Designing a minibinder against a TetR family regulator

The target is a TetR family transcriptional regulator from Hyphomicrobiales, possibly just one domain of it.

Target sequence: MARGASSREKILEAASDLAFRQGAAHLSLDAVAACAGVSKGGLLYNFPNKAALMKALVEKYLEDFRTRLEEATEGEDSNLPVRYLDLAVAKLERETPSSSGLLAALAEDPSLLAPVKEFNRTLLDRMKAGGGDVGAILVLFLVLEGMRAQNLFGTAILEPEERRLVLERVAEMIGAA

Starting design: SNYLLYIAFLDADDLMIIMMGSIASKVDKELGRQIDKLLIKAMETRSKDEAEEYLKQAQEVYDKAMEKKAELEAA

In silico complex, binder last:
């Protein structure tokens, strides 16, 4: 029992180091087993294929990040809808091809969406609990999720001025204007 | 507990930084925290050039953490 969990952790550490150094697309199960100091059979017992290993890596990193972010952002718990809008604007203004990498990962294994949906549901519930206009918060969330989805799929059609008008109206609705 | 904001806006490059922070924190908690803070700055800036610079700095902190690990293992 405990040994299997320890082997799993070693495999994940080796995989993450190799993915970082060589790129996730070049990750080899044989190389991961060698780096982790486990047999190929020991690796496959824990992760039957590359997709299972990649999913476990993403899940582990999101949980680790959540824990450390709770410590790093302690005391910054006010005006969540405004903070969400500000961060979204910053991300939209920096649109880069790196979003296409996430799309490629989703095409390989749609189950990678489950952690994202869970975090988004929790974020939305937290914004609603903050006591603001719930309808405005829902509009804010859907507008920004819609814009991010359009960027992810390469289907964004708004001109920069049109985008600005939408974001300004949403800001007014949540009391940020 | 505004950590949800940063998770909600993750992209593929951010996943690499999260991986770095997770690995580095096992060697040196403070260096791992530095990586996390640089990721937050990279996610918050509106400037693509500034974001790339913060990510480079995060890489440098990670390299320092792994160098420290290697030195401890060689001793």
């Amino acid at each position: 029992m405990a040994r299997g969990a320890s082997s799993r952790e070693k495999i994940l550490e080796a995989a993450s180091d190799l993915a970082f150094r060589q790129g996730a697309a070049h990750l080899s199960l044989d190389a991961v087993a060698a780096c982790a100091g486990v047999s190929k059979g020991g690796l496959l017992y824990n992760f039957p294929n590359k997709a299972a290993l990649m999913k476990a890596l993403v899940e582990k990193y999101l949980e680790d990040f959540r824990t450390r972010l709770e410590e790093a952002t302690e005391g910054e718990d006010s005006n969540l809808p405004v903070r969400y809008l500000d961060l979204a604007v910053a991300k939209l203004e920096r649109e880069t091809p790196s979003s296409s990498g996430l799309l490629a990962a989703l095409a390989e294994d749609p189950s990678l969406l489950a952690p994202v949906k869970e975090f988004n549901r929790t974020l939305l519930d937290r914004m609603k609990a903050g006591g603001g206009d719930v309808g405005a918060i829902l509009v804010l969330f859907l507008v920004l999720e819609g814009m991010r989805a359009q960027n992810l799929f390469g289907t964004a059609i708004l001109e920069p001025e049109e985008r600005r008008l939408v974001l300004e109206r949403v800001a007014e609705m949540i009391g940020a204007a | 507990s505004n950590y949800l904001l940063y998770i909600a806006f993750l992209d593929a490059d951010d996943l690499m930084i999260i991986m770095m922070g997770s690995i580095a924190s096992k060697v040196d908690k403070e260096l791992g925290r530095q990586i996390d803070k640089l990721l937050i700055k990279a996610m918050e800036t509106r400037s693509k050039d500034e974001a790339e610079e913060y990510l480079k700095q995060a890489q440098e902190v990670y390299d320092k953490a792994m160098e420290k690990k290697a030195e401890l293992e060689a001793a």

The starting design is a largely helical, 75-residue minibinder that has no reliable placement on the target. All structures and binding effects described here are computed rather than measured. Each step makes substitutions in the binder and compares the result with the running best, initially the starting design.

1. What does M19->Y do in the binder's second helix, where the methionine has no dependable target partner? Prediction: The variant binds more weakly. The aromatic ring brings no settled pose, so contacts cannot explain the loss.

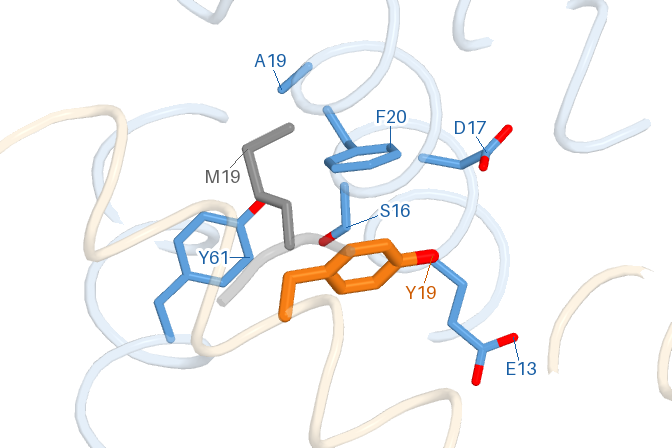
M19->Y with target residues including F20 and Y61, showing the old side chain in gray, the new one in orange and the target in blue. In every panel, a dashed line is a polar contact in that particular model; the text follows the consensus of the predictions, so the two can differ.

2. What follows from Y6->F in the first helix and A8->T in the next loop, both sites without known contacts? Prediction: The calculation disfavors the pair. Placement stays uncertain, and the effects of removing one hydroxyl and adding another cannot be separated.

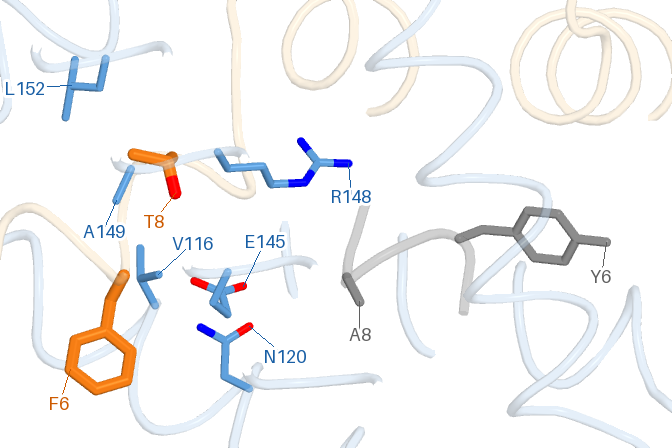
Y6->F and A8->T with target V116, E145 and R148, the old binder overlaid on the new pose.

3. How does D36->E fare in the third helix, where the aspartate has no established partner? Prediction: Binding is diminished. The longer side chain keeps the negative charge, but the docking remains too doubtful to suggest a cause.

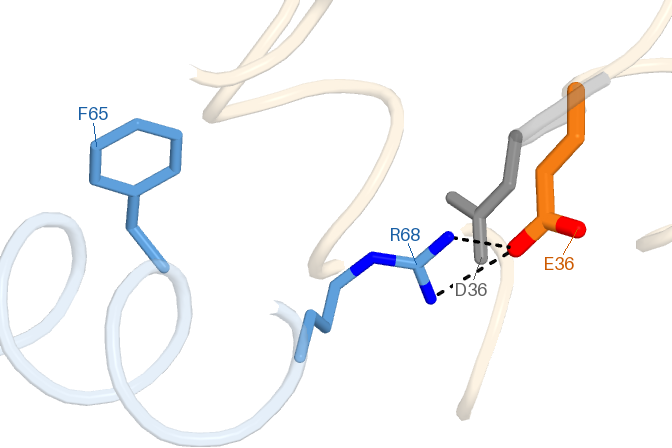
D36->E with target F65 and R68.

4. What about M43->N, at another third-helix position with undefined contacts? Prediction: This design binds more weakly. A short polar amide replaces a flexible hydrophobic chain, with no trustworthy interface to interpret.

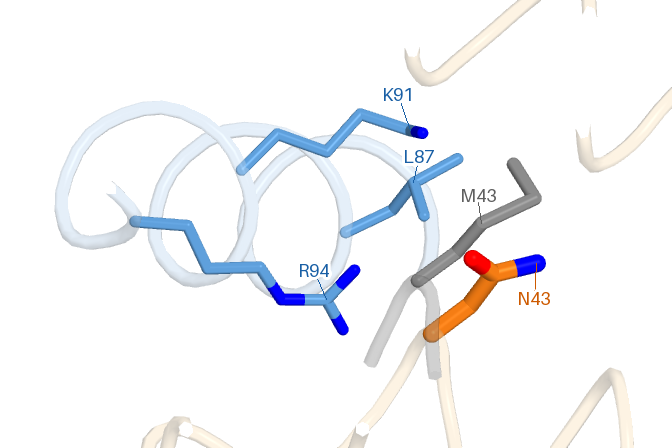
M43->N with target L87, K91 and R94.

5. What happens with Y3->F and Y6->N, replacing two first-helix tyrosines whose partners are unknown? Prediction: Together they diminish binding. The binder still has no clear position, and neither substitution can be singled out.

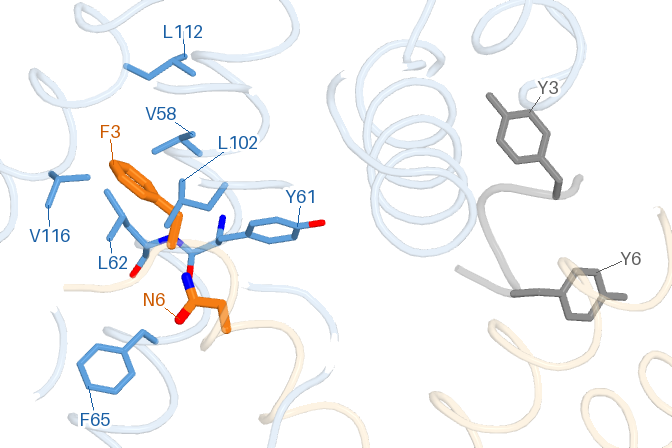
Y3->F and Y6->N with target Y61, L62 and F65, the old binder overlaid on the new pose.

6. Does L4->I matter in the first helix, where the leucine has no assignable contacts? Prediction: The calculation disfavors it. Branching next to the backbone generally suits helices less well, though the pose is too uncertain to support an interface explanation.

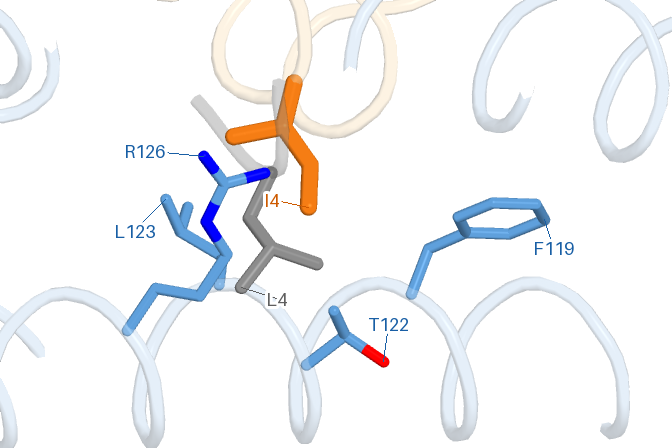
L4->I with target F119, T122, L123 and R126.

7. How does L4->T, a smaller, polar replacement for that same leucine, compare? Prediction: It too binds more weakly, with placement unresolved. Threonine shares isoleucine's branching, so a cost to the helix is possible in both cases.

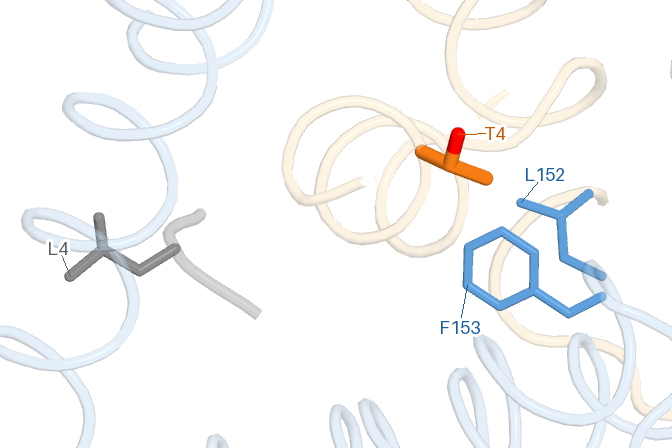
L4->T with target L152 and F153, the old binder overlaid on the new pose.

8. What is the effect of D36->N, which neutralizes the aspartate while its partners are undefined? Prediction: Binding weakens, and no reliable pose shows why. The starting design remains the running best.

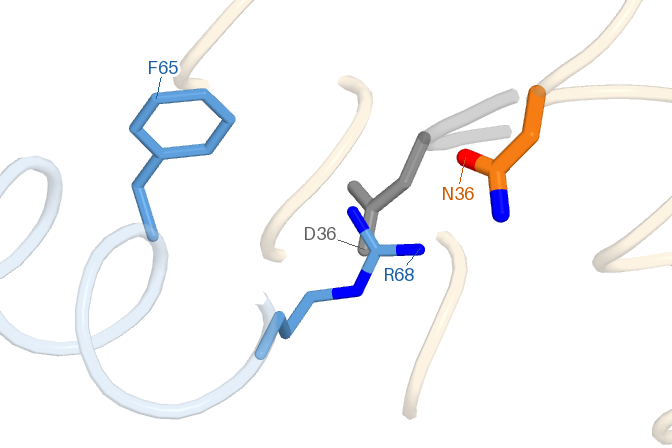
D36->N with target F65 and R68.

9. What does L39->Y do in the third helix, where the leucine has no dependable contacts? Prediction: The variant binds far more tightly and becomes the running best. The binder now has a credible pose, with Y39 against target F65. Pairing two aromatic rings plausibly provides an anchor that leucine cannot.

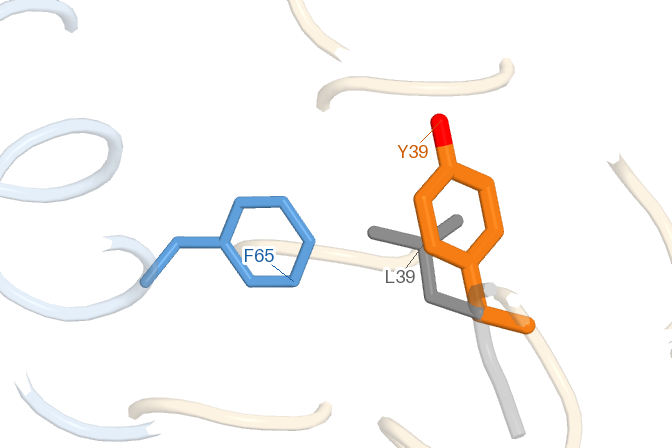
L39->Y with target F65.

10. How does L15->Y fare in the second helix, where the leucine only grazes target V58, Y61 and L62? Prediction: It diminishes binding and is dropped. Y15 rests on target V58, but binder Y3 loses its packing against target L62 and F65 and its hydrogen bond to the L62 backbone. The larger ring may disturb the fit of neighboring side chains.

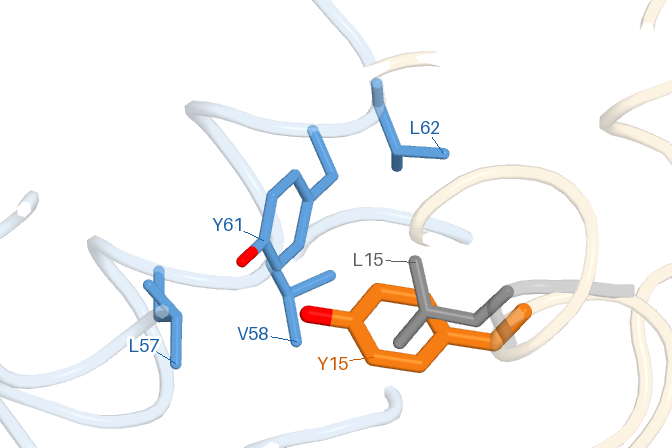
L15->Y with target L57, V58, Y61 and L62.

11. What follows from N2->H and K26->Y? Binder N2, in the opening loop, hydrogen-bonds to target R83, while K26, in the second helix, forms a salt bridge with target E13 close to the like-charged K60. Prediction: Binding is about the same, and the pair is not kept. H2 hydrogen-bonds to target D77 and R126 and packs against both and L80, while binder A51 meets target R94. However, Y26 finds no lasting partner, and binder Y3 lets go of target L62 and F65. Gains and losses may cancel.

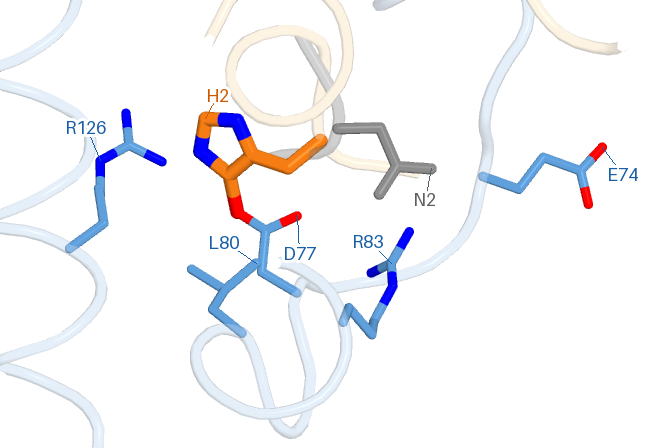
N2->H with target D77, L80, R83 and R126.

12. What happens with I7->F, at a first-helix position that leans on target F119? Prediction: Binding is essentially unchanged, so isoleucine stays. F7 reaches target L62, F65 and R66 as well as F119, and binder L15 settles against L62. Meanwhile, binder Y3 trades target L62 for E70, and binder N2 loses its hydrogen bond to target R83. The added bulk seems to rearrange the interface without a net benefit.

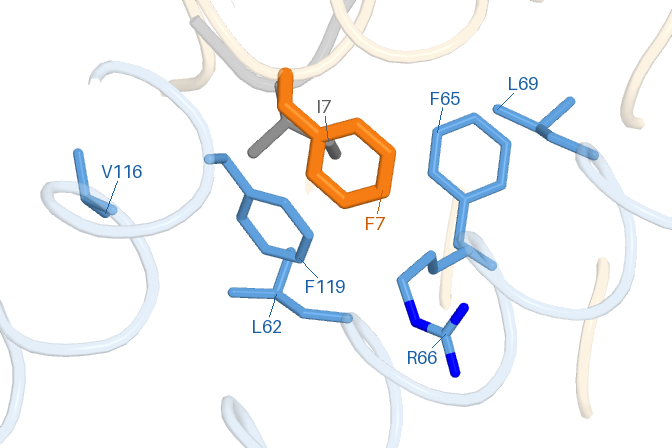
I7->F with target L62, F65, R66 and F119.

13. What comes of L4->E together with L55->K? Binder L4 lies against target F119, T122, L123 and R126, whereas L55, in the fourth helix, makes no persistent target contact. Prediction: The calculation favors the pair, which becomes the running best. E4 still packs against F119, T122 and L123 and adds a salt bridge with R126, while K55 has no steady partner. Elsewhere, the binder's S1 backbone hydrogen-bonds to target R126, its E44 pairs with target R83 as its N2 releases that arginine, and its A51 touches target R94. Glutamate plausibly suits a hydrophobic patch edged by positive charge, but its contribution is not isolated from the lysine's.

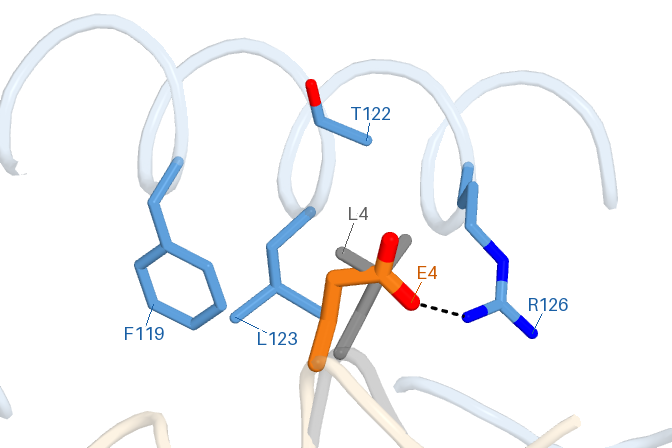
L4->E with target F119, T122, L123 and R126.

14. How does S1->Y fare at the binder's tip, where serine touches target E70 and hydrogen-bonds through its backbone to target R126? Prediction: Binding barely changes, and serine is retained. Y1 instead lies against target L69 and E74 and makes a backbone-to-backbone hydrogen bond with G75, while binder N2 meets target L80. The tip appears to exchange one set of contacts for a comparable one.

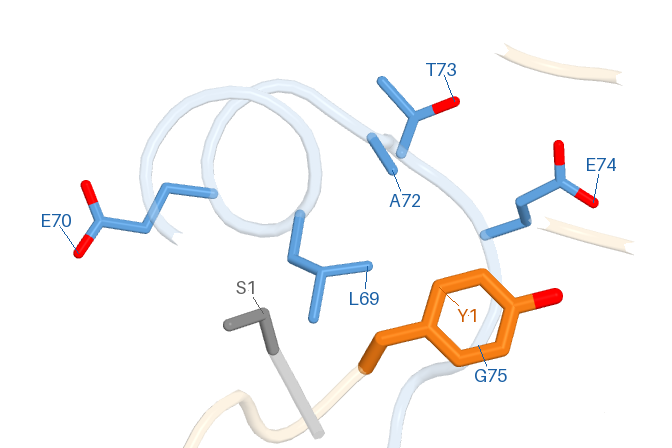
S1->Y with target L69, E70, E74 and G75.

15. What does D36->N do now that the aspartate packs against target F65 and forms a salt bridge with R68? Prediction: The variant binds far more weakly and is set aside. N36 touches and hydrogen-bonds to R68, but the charge pairing and the F65 contact disappear, and binder A51 leaves target R94. With the two side chains so similar in size, the negative charge is probably what matters. The glutamate of step 3, tested without a settled pose, warns that charge alone may not suffice.

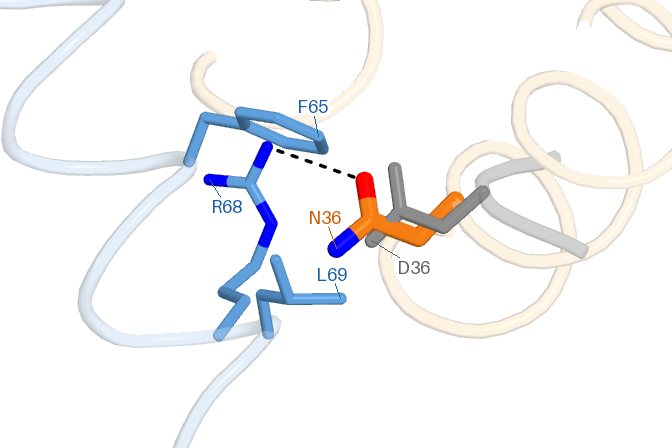
D36->N with target F65, R68 and L69.

16. What about A42->R in the third helix, where the alanine's backbone hydrogen-bonds to target R94? Prediction: Binding stays roughly level, and alanine remains. R42 preserves that bond but puts a positive charge near R94, which loses its hydrogen bond to the backbone of binder M43. A contact made through the backbone may explain why such a different side chain is tolerated.

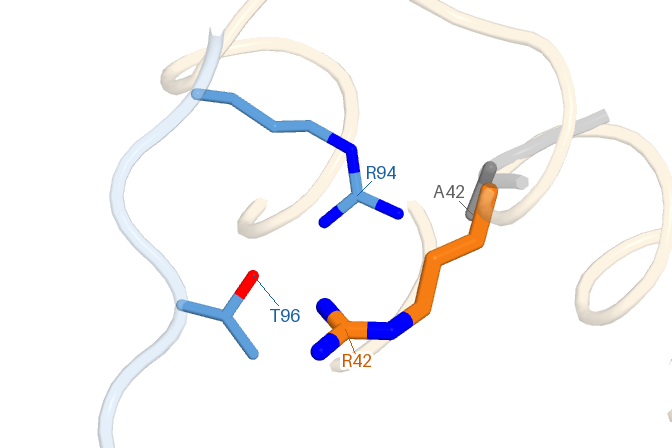
A42->R with target R94 and T96.

17. What follows from E4->A and K29->E? Binder E4 packs against target F119, T122 and L123 and pairs with R126, while K29, in the third helix, forms a salt bridge with target E71. Prediction: The calculation disfavors the combination, so neither is carried forward. A4 touches only L123, and E29 has no stable partner. Binder L5 gains contact with target L123, and binder L10 with target V116 and R148. These gains apparently fail to offset two lost salt bridges and reduced packing at position 4, though the cost cannot be divided between the substitutions.

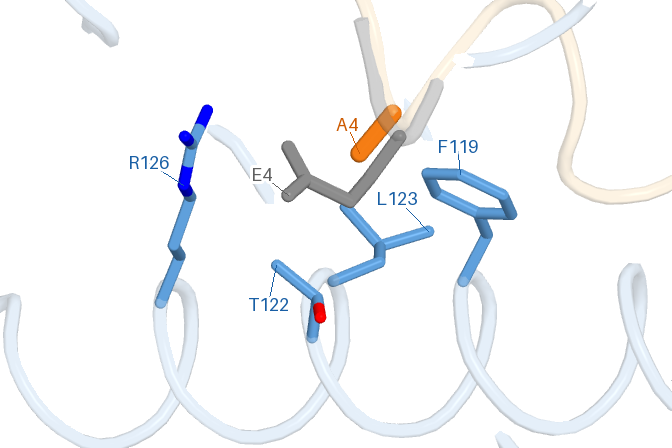
E4->A with target F119, T122, L123 and R126.

18. How does L5->A fare in the first helix, where leucine contacts target L80, R83, Y84 and L87? Prediction: It boosts binding and becomes the running best. A5 touches only R83 and Y84, but binder N2 now packs against target L80 and R83, and binder K48 against target R94. The smaller, helix-friendly side chain may relieve crowding and let the binder seat better.

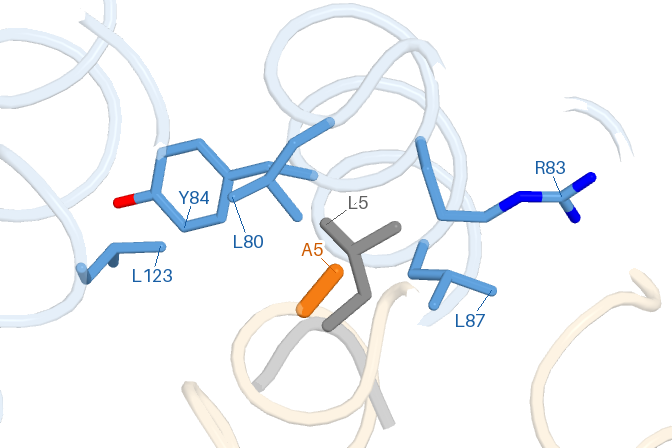
L5->A with target L80, R83, Y84, L87 and L123.

The best design overall carries L39->Y, L4->E, L55->K and L5->A. It is predicted to bind far more tightly than the starting design, and its interface is modelled with confidence.

Final design: SNYEAYIAFLDADDLMIIMMGSIASKVDKELGRQIDKLYIKAMETRSKDEAEEYKKQAQEVYDKAMEKKAELEAA

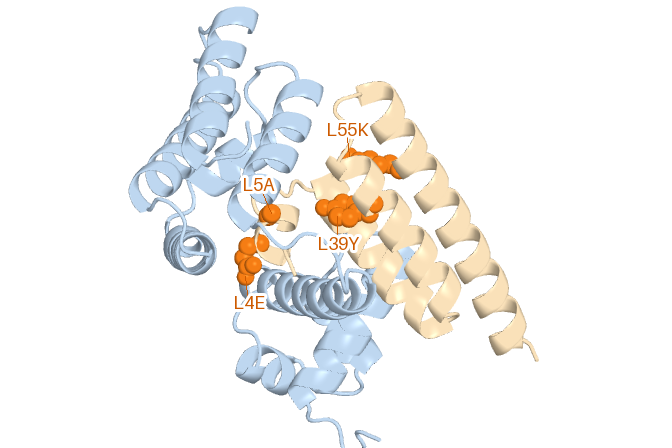
The whole final complex, with the target in pale blue, the binder in pale orange and side chains that differ from the start as orange spheres.

For this target, the predictions favor aromatic and hydrophobic side chains on a nonpolar helical surface, with complementary charges around it. Tyrosine at binder position 39, against target F65, has the clearest support. Binder Y3 and I7 also cover target L62 and F65, while binder F9 packs against target Y84, A88, L144 and R148. Binder I18 and M19 rest on target Y61, and binder I23, Y62 and M66 on target F20. Several of these contacts are never tested by substitution.

Among charged residues, the calculations most strongly favor aspartate at binder position 36, facing target R68. Glutamate at position 4, facing target R126, is favored in combination with K55. Further modelled salt bridges join binder D11 and D14 to target K91, binder E44 to target R83, and binder R46 to target E93. Target R94 hydrogen-bonds to the binder backbone at positions 42, 43 and 45.

The predictions favor a small residue at binder position 5. They argue against neutralizing D36, placing tyrosine at position 15, or giving up E4 and K29 together. Larger side chains at positions 1, 7 and 42 bring no computed advantage, so any new contact should be weighed against those it displaces.